# Mutating a helical minibinder against a putative pre-16S rRNA nuclease

The binder covers a largely helical surface of the putative pre-16S rRNA nuclease from *Micavibrio aeruginosavorus*, where hydrophobic side chains lie among charged ones, next to a short strand and its adjoining loop.

Target sequence: MPIGLLKNMLHCVPENARFLGLDIGTKTIGLALGDITQGIATPLHTIRRTKFTADLKELCKVSREFMVNGYVLGWPLNMDGTLSGSCDRVRSFADEMAKYPQELGIESGTDVWIALFDERLSTSAVHDFLVNDVDMSRTKRDQVVDKLAAQLILQGALDFIRLAR

Starting binder, 78 residues: HLTPKEEEELAILKIAKALRILVAVTIKDEKESEEDKRETYQIILSIADKLEKRMSPGMVESHRIIRKLRRMIEEAMQ

The predicted pose of the binder on its target:
Amino acid sequence: MPIGLLKNMLHCVPENARFLGLDIGTKTIGLALGDITQGIATPLHTIRRTKFTADLKELCKVSREFMVNGYVLGWPLNMDGTLSGSCDRVRSFADEMAKYPQELGIESGTDVWIALFDERLSTSAVHDFLVNDVDMSRTKRDQVVDKLAAQLILQGALDFIRLAR
Amino acid sequence: HLTPKEEEELAILKIAKALRILVAVTIKDEKESEEDKRETYQIILSIADKLEKRMSPGMVESHRIIRKLRRMIEEAMQ
């Protein structure tokens, strides 16, 4: 089973996992890279979305360049734990990703490991600061903030895995 | 359980650490023009300014990280 909440996928984390973290928005996808051994997420860049097939091609290029074997997607639940409309977008994207393991660089006959990370597991202050306090009035500022958000999502997931193991 | 104040201080520390890494990655990026990098640095500095406004003096590690990333940017832009 390739898609699930991170907390439910801890027992099947790939050995020497190298993850791509995704902050999936309506117009952009922020990317970060990290591995389980070093436990540090670093920002990569931002994809400007057009359509899924084009978005997938961009992901595949990054995945091959960095030897990615797993994906962590931010899952933006409302603070009360209910599904947000953004969760539908993320789940739809994950469902589509799961159909293309070869394009995502998984050639060993293994399903793509795709974890949904509950963004509330980072502190609410981090989320509030990025959403409310940082001015998003310029395209370049949006790209920087998107990379930072993806980095924080992936860092949260790496920390969660480390503390749970 | 962390208090609301402790949660905010931890969040600030996490953001500061992430900003320092973003600076390092930006400095090493060979695909971006120097003009694009300068814009990225200015945005990072703006974020750091907003973060510092929320930091009490006792947040020693967060202040140290912010000073470090400012020095890294200053050296990169000279």

The binder's first helix runs from the target's Val126 and Phe129, past Leu148 and Leu152, to Thr42 and Pro43. Its second helix faces the target's Lys140, Arg141 and Val144 and also reaches Phe129.

All structures and binding changes here come from computer predictions, and none is measured. Each design is compared with the baseline, the best design up to that point. Mutations always refer to the binder.

## 1. I15D+D36E

This design is expected to be a much weaker binder. In the first helix, Ile15 rests against the target's Val126 and Phe129. Asp15 instead hydrogen-bonds to Ser124 and the Ala125 backbone, and the binder shifts, losing contacts with Leu148, Leu152 and Thr42. Glu36 gains a backbone hydrogen bond with the target's Lys140. Placing a charge on a hydrophobic patch is the likelier problem, although the mutations are not separated.

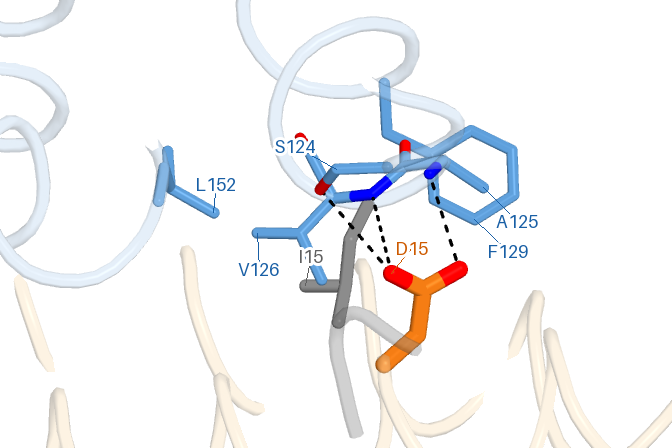
I15D near the target's Ser124, Ala125, Val126 and Phe129, with the old side chain gray, the new one orange and target residues blue. Here and below, any dashes link polar atoms that lie close in one sampled model; a bond that most other predictions lack is treated as absent in the text.

## 2. E32L+I44M

Predicted binding is essentially unchanged, so the baseline stays. The binder's loop residue Glu32 forms a salt bridge with the target's Lys140, which leucine cannot do, while Met44 only grazes Val144. The binder's Asp36 takes over the salt bridge, which may explain why the loss is tolerated.

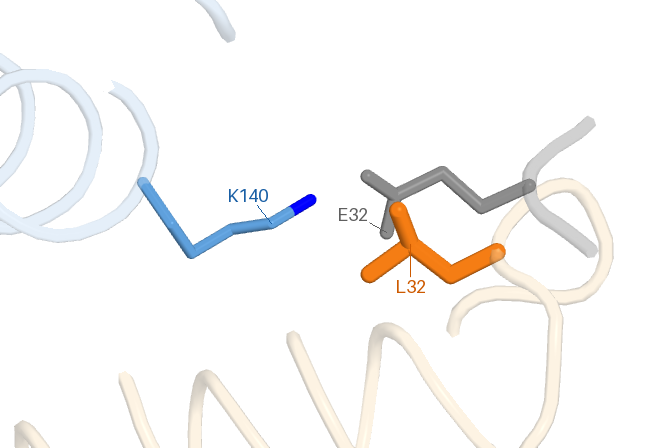
E32L beside the target's Lys140.

## 3. I43V

With this mutation, the design is expected to be a stronger binder and becomes the baseline. Ile43, in the second helix, touches the target's Lys140, Arg141 and Val144, and valine keeps the latter two. Farther away, the binder's Glu7 and Ala11 reach Leu121, and Ala11 also meets Ser122. Removing a methylene may let the helices settle more comfortably.

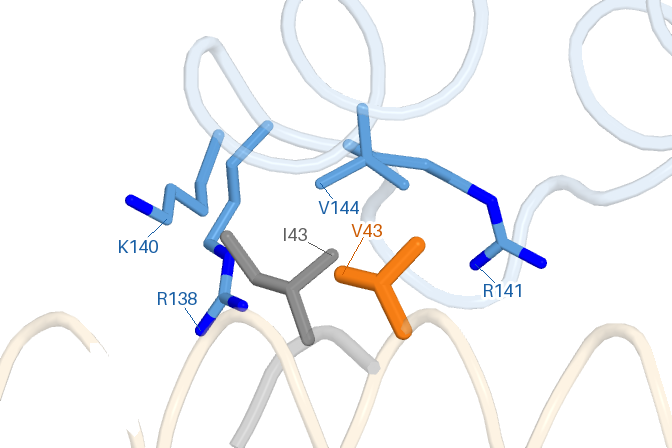
I43V among the target's Lys140, Arg141 and Val144.

## 4. A11I+L22K+D36E+V43A

A much weaker binder is expected, and the model cannot place it reliably. The mutations add bulk beside the target's Leu121 and Ser122, put a charge against Pro43, lengthen an acid near Lys140 and shrink the side chain touching Arg141 and Val144. Any of these could contribute.

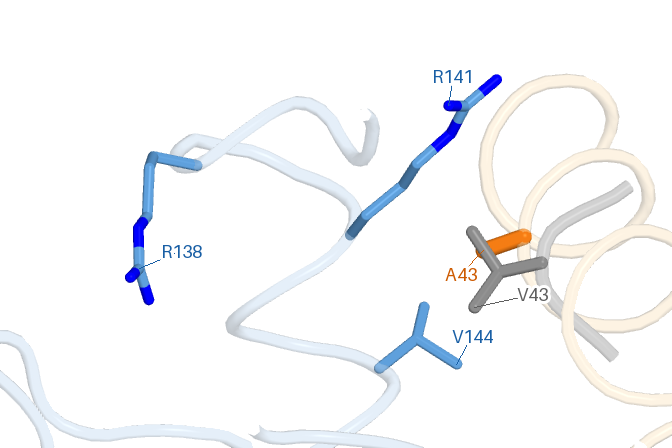
V43A near the target's Arg138, Arg141 and Val144.

## 5. K50R

The arginine variant is expected to be a weaker binder. Like Lys50, Arg50 lies against the target's Phe129 from the second helix. The binder's Ile15 and Arg54 also contact that ring, but the first helix loses its hold on Leu121 and Ser122. The larger guanidinium group may alter how the binder sits, despite preserving the charge.

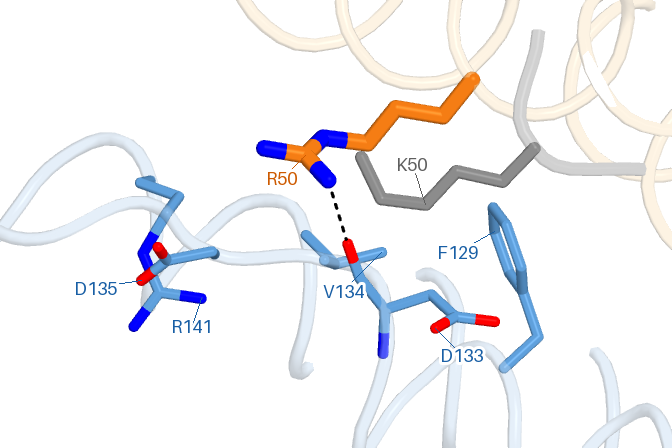
K50R near the target's Phe129 and Asp133.

## 6. E32N+I47R

This pair is also expected to make a weaker binder. Asn32 gives up the salt bridge to the target's Lys140. Arg47 keeps isoleucine's contact with Phe129 and hydrogen-bonds to the backbone of Phe129 and Val131, but brings a positive charge close to Arg141. The binder shifts away from Leu121 and Ser122. Since design 2 tolerates losing Glu32, repulsion at position 47 is the more plausible cause.

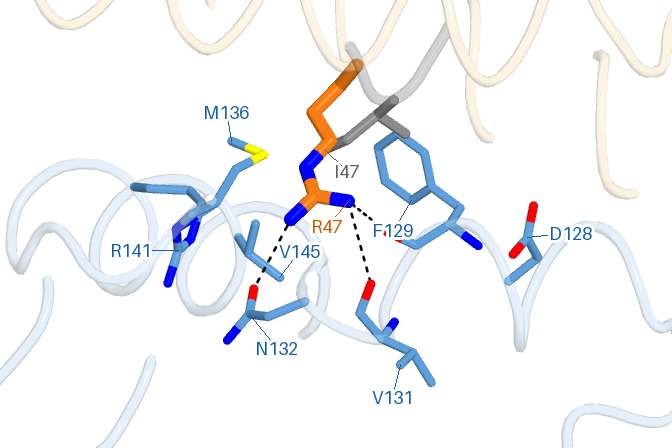
I47R near the target's Phe129, Val131 and Arg141.

## 7. V43F+K50M

Expected binding is far weaker than the baseline's. Phe43 retains valine's contacts with the target's Arg141 and Val144 and extends to Val134 and Val145, while Met50 stays against Phe129. Again the contacts with Leu121 and Ser122 disappear. The ring may prop the binder out of position, so touching more residues locally need not help overall.

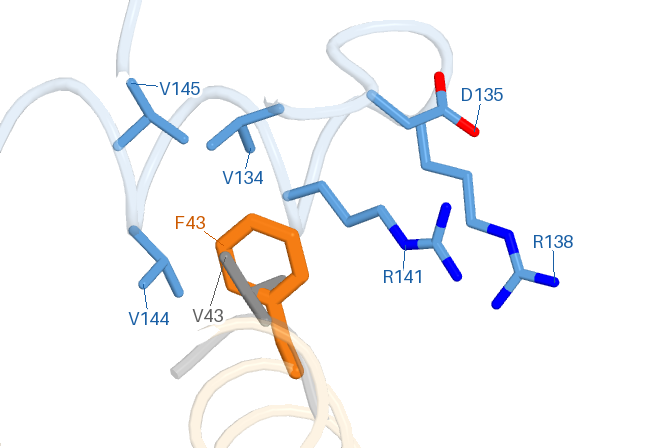
V43F among the target's Val134, Arg141, Val144 and Val145.

## 8. K50G+L51A

The result is expected to be a stronger binder, and both mutations enter the baseline. Gly50 only brushes the target's Phe129, where lysine made fuller contact, yet Ala51 sits against the ring more closely than leucine did. The binder's Ile12 and Ile15 now meet Phe129 too, and Ile15 reaches Ala125. Trimming the second helix seems to let both helices close around the ring, although neither mutation is tested alone.

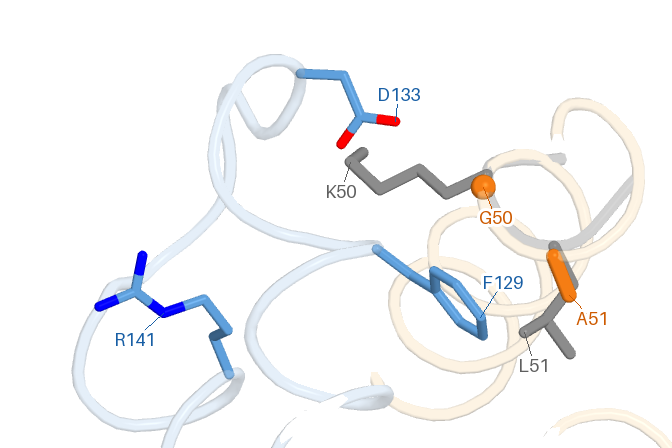
K50G+L51A beside the target's Phe129, Asp133 and Arg141.

## 9. A51F

A far weaker binder is expected from this single mutation. Phe51 touches the target's Phe129, as alanine does, but the binder's Ile15 loses that ring, Ala11 leaves Ser122 and Glu32 loses its salt bridge to Lys140. A large side chain here probably crowds the space that lets both helices approach.

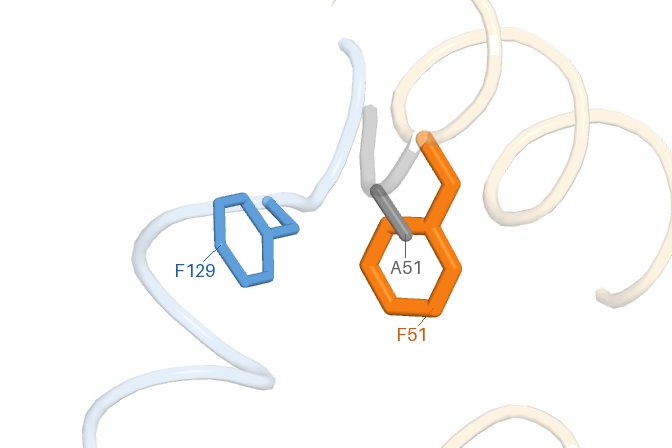
A51F against the target's Phe129.

## 10. E9A+L22Y+D49M+E75K

Together these are expected to give a stronger binder, and all four are carried forward. In the first helix, Leu22 contacts the target's Pro43, whereas Tyr22 spans Pro43, Val144, Lys147 and Leu148. An aromatic ring suits this mix of hydrophobic side chains and lysine's aliphatic stem. The binder's Ile21 also gains Ile40.

Positions 9, 49 and 75 make no lasting contact with the target before or after. Tyrosine is thus the likeliest contributor, but the other mutations remove three acids and could act through overall charge or helix stability.

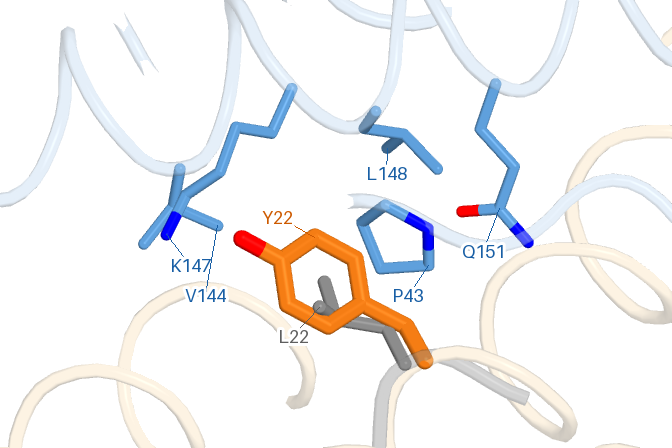
L22Y among the target's Pro43, Val144, Lys147 and Leu148.

## 11. L19E+V25I+E39L+S46L

This design is expected to be a much weaker binder, with no dependable placement on the target. Glu19 puts a charge where leucine meets the target's Leu148, Ile25 adds bulk at Thr42, and Leu39 removes an acid beside Lys140. Leu46 cannot make serine's side-chain hydrogen bond to the Val131 backbone. The separate costs are unknown.

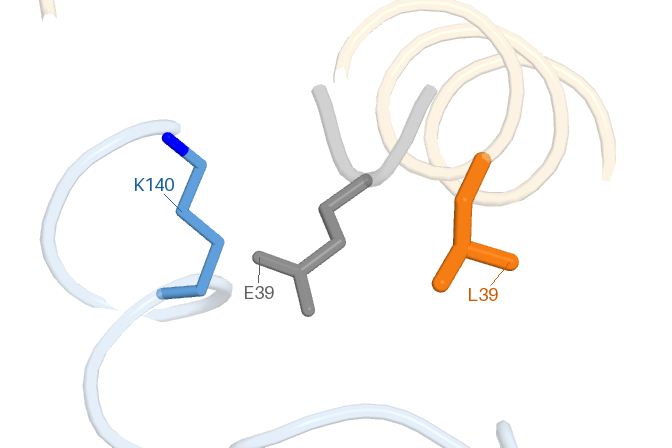
E39L near the target's Lys140, with the variant laid onto the earlier design's pose.

## 12. A18S

The serine variant is expected to bind about as well as the baseline, which keeps alanine. Both residues nestle against the target's Gln151 and Leu152 and form a backbone hydrogen bond with Gln151. That bond does not need the binder's side chain, and the small hydroxyl apparently fits without adding much.

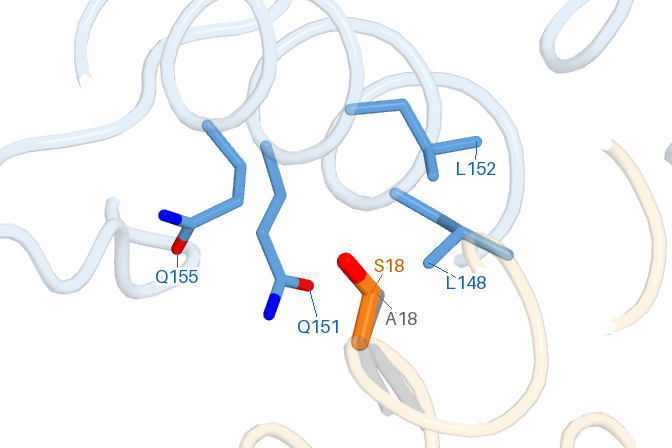
A18S beside the target's Gln151 and Leu152.

## 13. A18R+I21S+D36L+E39F

The prediction is a far weaker binder whose position is uncertain. Arg18 introduces a long, charged side chain where alanine fits against the target's Gln151 and Leu152. Ser21 takes hydrophobic surface away from Ile40, while Leu36 and Phe39 remove acids near Lys140. Crowding and lost complementarity are both plausible.

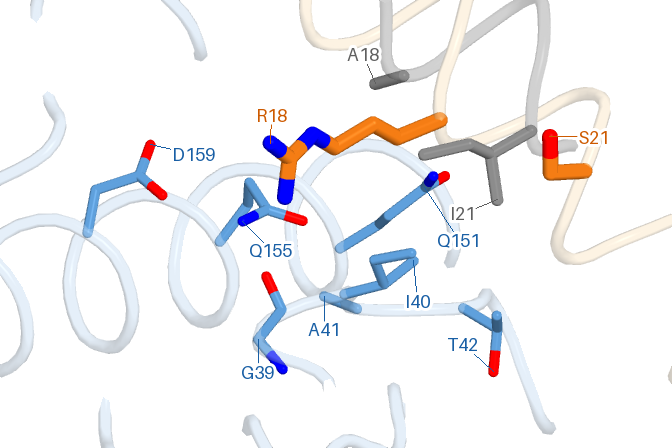
A18R+I21S near the target's Ile40, Thr42 and Gln151, with the variant superimposed on the earlier design's pose.

## 14. A11Y+I12F+E39Y+A51R

Here too a much weaker binder is expected, and no reliable complex emerges. Every mutation adds bulk: position 11 faces the target's Ser122, positions 12 and 51 face Phe129, and position 39 faces Lys140. Crowding by Arg51 would agree with design 9, but the aromatic replacements could matter as much.

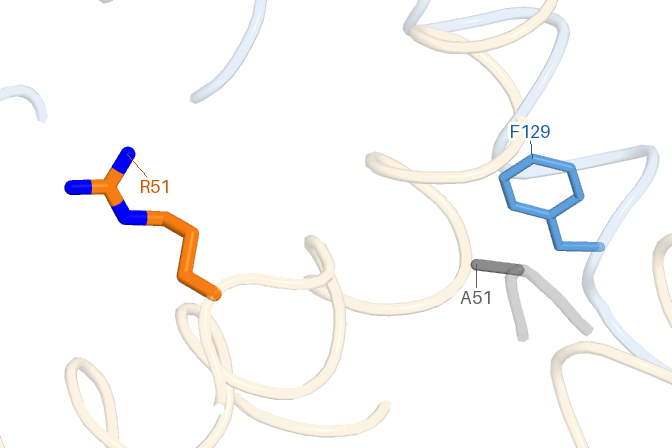
A51R near the target's Phe129, with the variant overlaid on the earlier design's pose.

## 15. E7D

Neither a stronger nor a weaker binder is expected, and Glu7 is retained. Near the start of the first helix, aspartate touches the target's Leu121 just as glutamate does. This peripheral contact seems insensitive to shortening the acid.

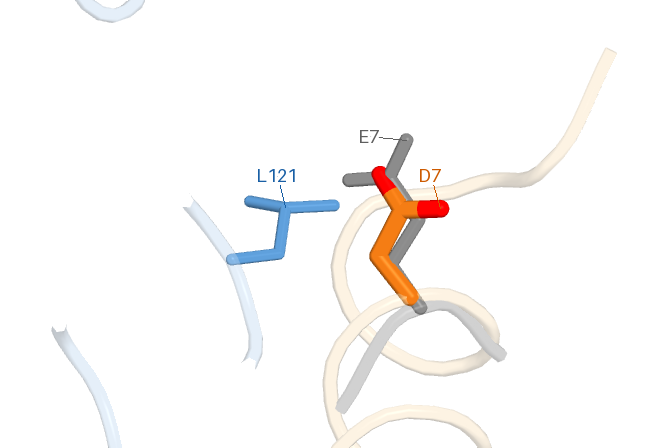
E7D beside the target's Leu121.

## 16. K14F+I15R+E39F+R54Q

These mutations are expected to produce a far weaker binder, which the model cannot position with confidence. Phe14 cannot keep lysine's salt bridge to the target's Glu119. Arg15 brings charge to where isoleucine meets Ser122, Ala125, Val126, Phe129 and Leu152, recalling design 1. Phe39 and Gln54 also alter residues touching Lys140 and Phe129, respectively, so no single cause is established.

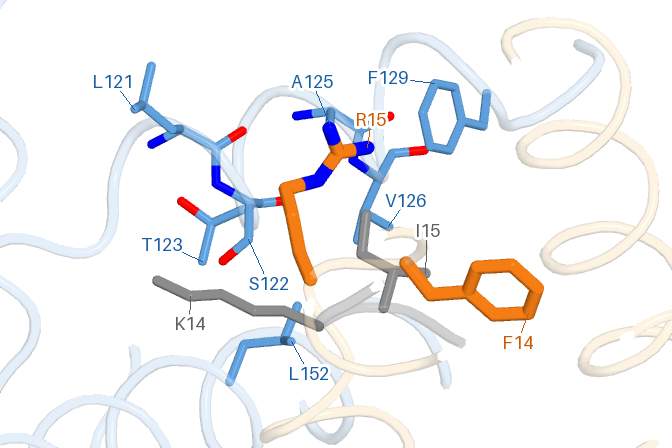
I15R+K14F near the target's Ser122, Val126, Phe129 and Leu152, with the variant laid onto the earlier design's pose.

## 17. K14H+A18Y+I21M+Y22W

Much weaker binding is expected, again without a trustworthy binding mode. His14 probably forfeits the salt bridge to the target's Glu119, and Met21 changes the shape presented to Ile40. Tyr18 enlarges the side chain at Gln151 and Leu152, while Trp22 does so at Pro43 and Leu148. Two larger rings a helical turn apart may be more than this surface accommodates.

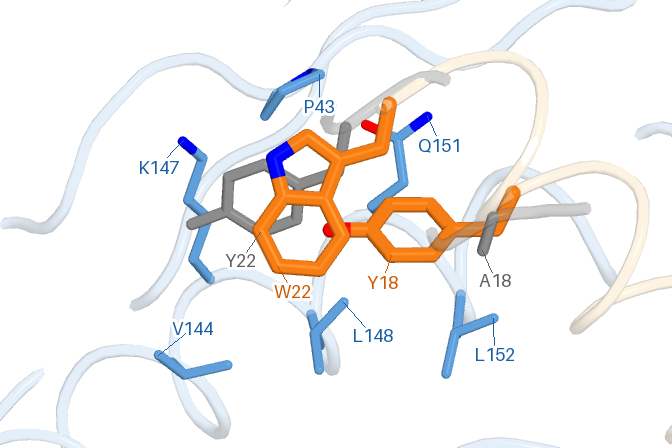
Y22W+A18Y near the target's Pro43, Leu148, Gln151 and Leu152.

## The resulting complex

Design 10 is the best overall, carrying E9A+L22Y+I43V+D49M+K50G+L51A+E75K. It is expected to be a much stronger binder than the starting design, and its interface is predicted with confidence.

Final binder: HLTPKEEEALAILKIAKALRIYVAVTIKDEKESEEDKRETYQVILSIAMGAEKRMSPGMVESHRIIRKLRRMIEKAMQ

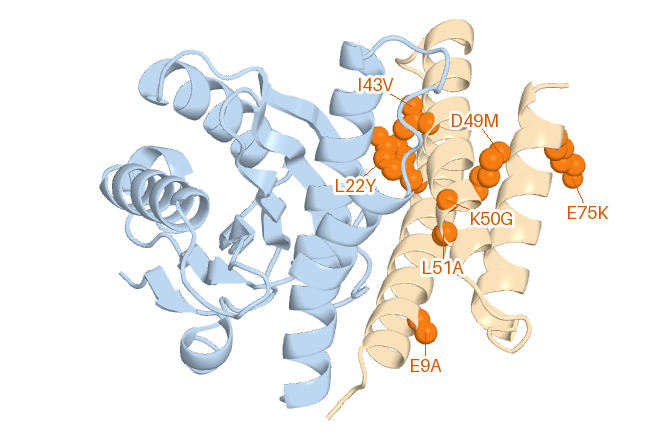
The whole final complex, with the target pale blue, the binder pale orange and side chains that differ from the start as orange spheres.

## What the predictions favor

The target's Phe129 is a hub for both helices. The predictions favor surrounding it with the binder's hydrophobic Ile12, Ile15 and Ile47, with small residues at positions 50 and 51 apparently leaving room to approach. Valine is preferred to isoleucine at binder position 43, facing Arg141 and Val144.

Along the first helix, the favored design has a small residue at position 18, where alanine and serine both fit, leucine at 19 against the target's Leu148, and tyrosine at 22 bridging Pro43 and the neighboring helix. It also retains polar links from the binder's Lys14 to Glu119 and from Ser46 to the Val131 backbone, though neither is tested alone. The binder's Glu32 appears replaceable when another acid can reach Lys140.

The clearest things to avoid are phenylalanine at binder position 51 and arginine at 50. Combined mutations also argue, less firmly, against charge at 15, 19 or 22, positive charge at 47, and large side chains at 11, 18 or 43. Overall, the predictions favor side chains sized so that both helices can rest on the target at once.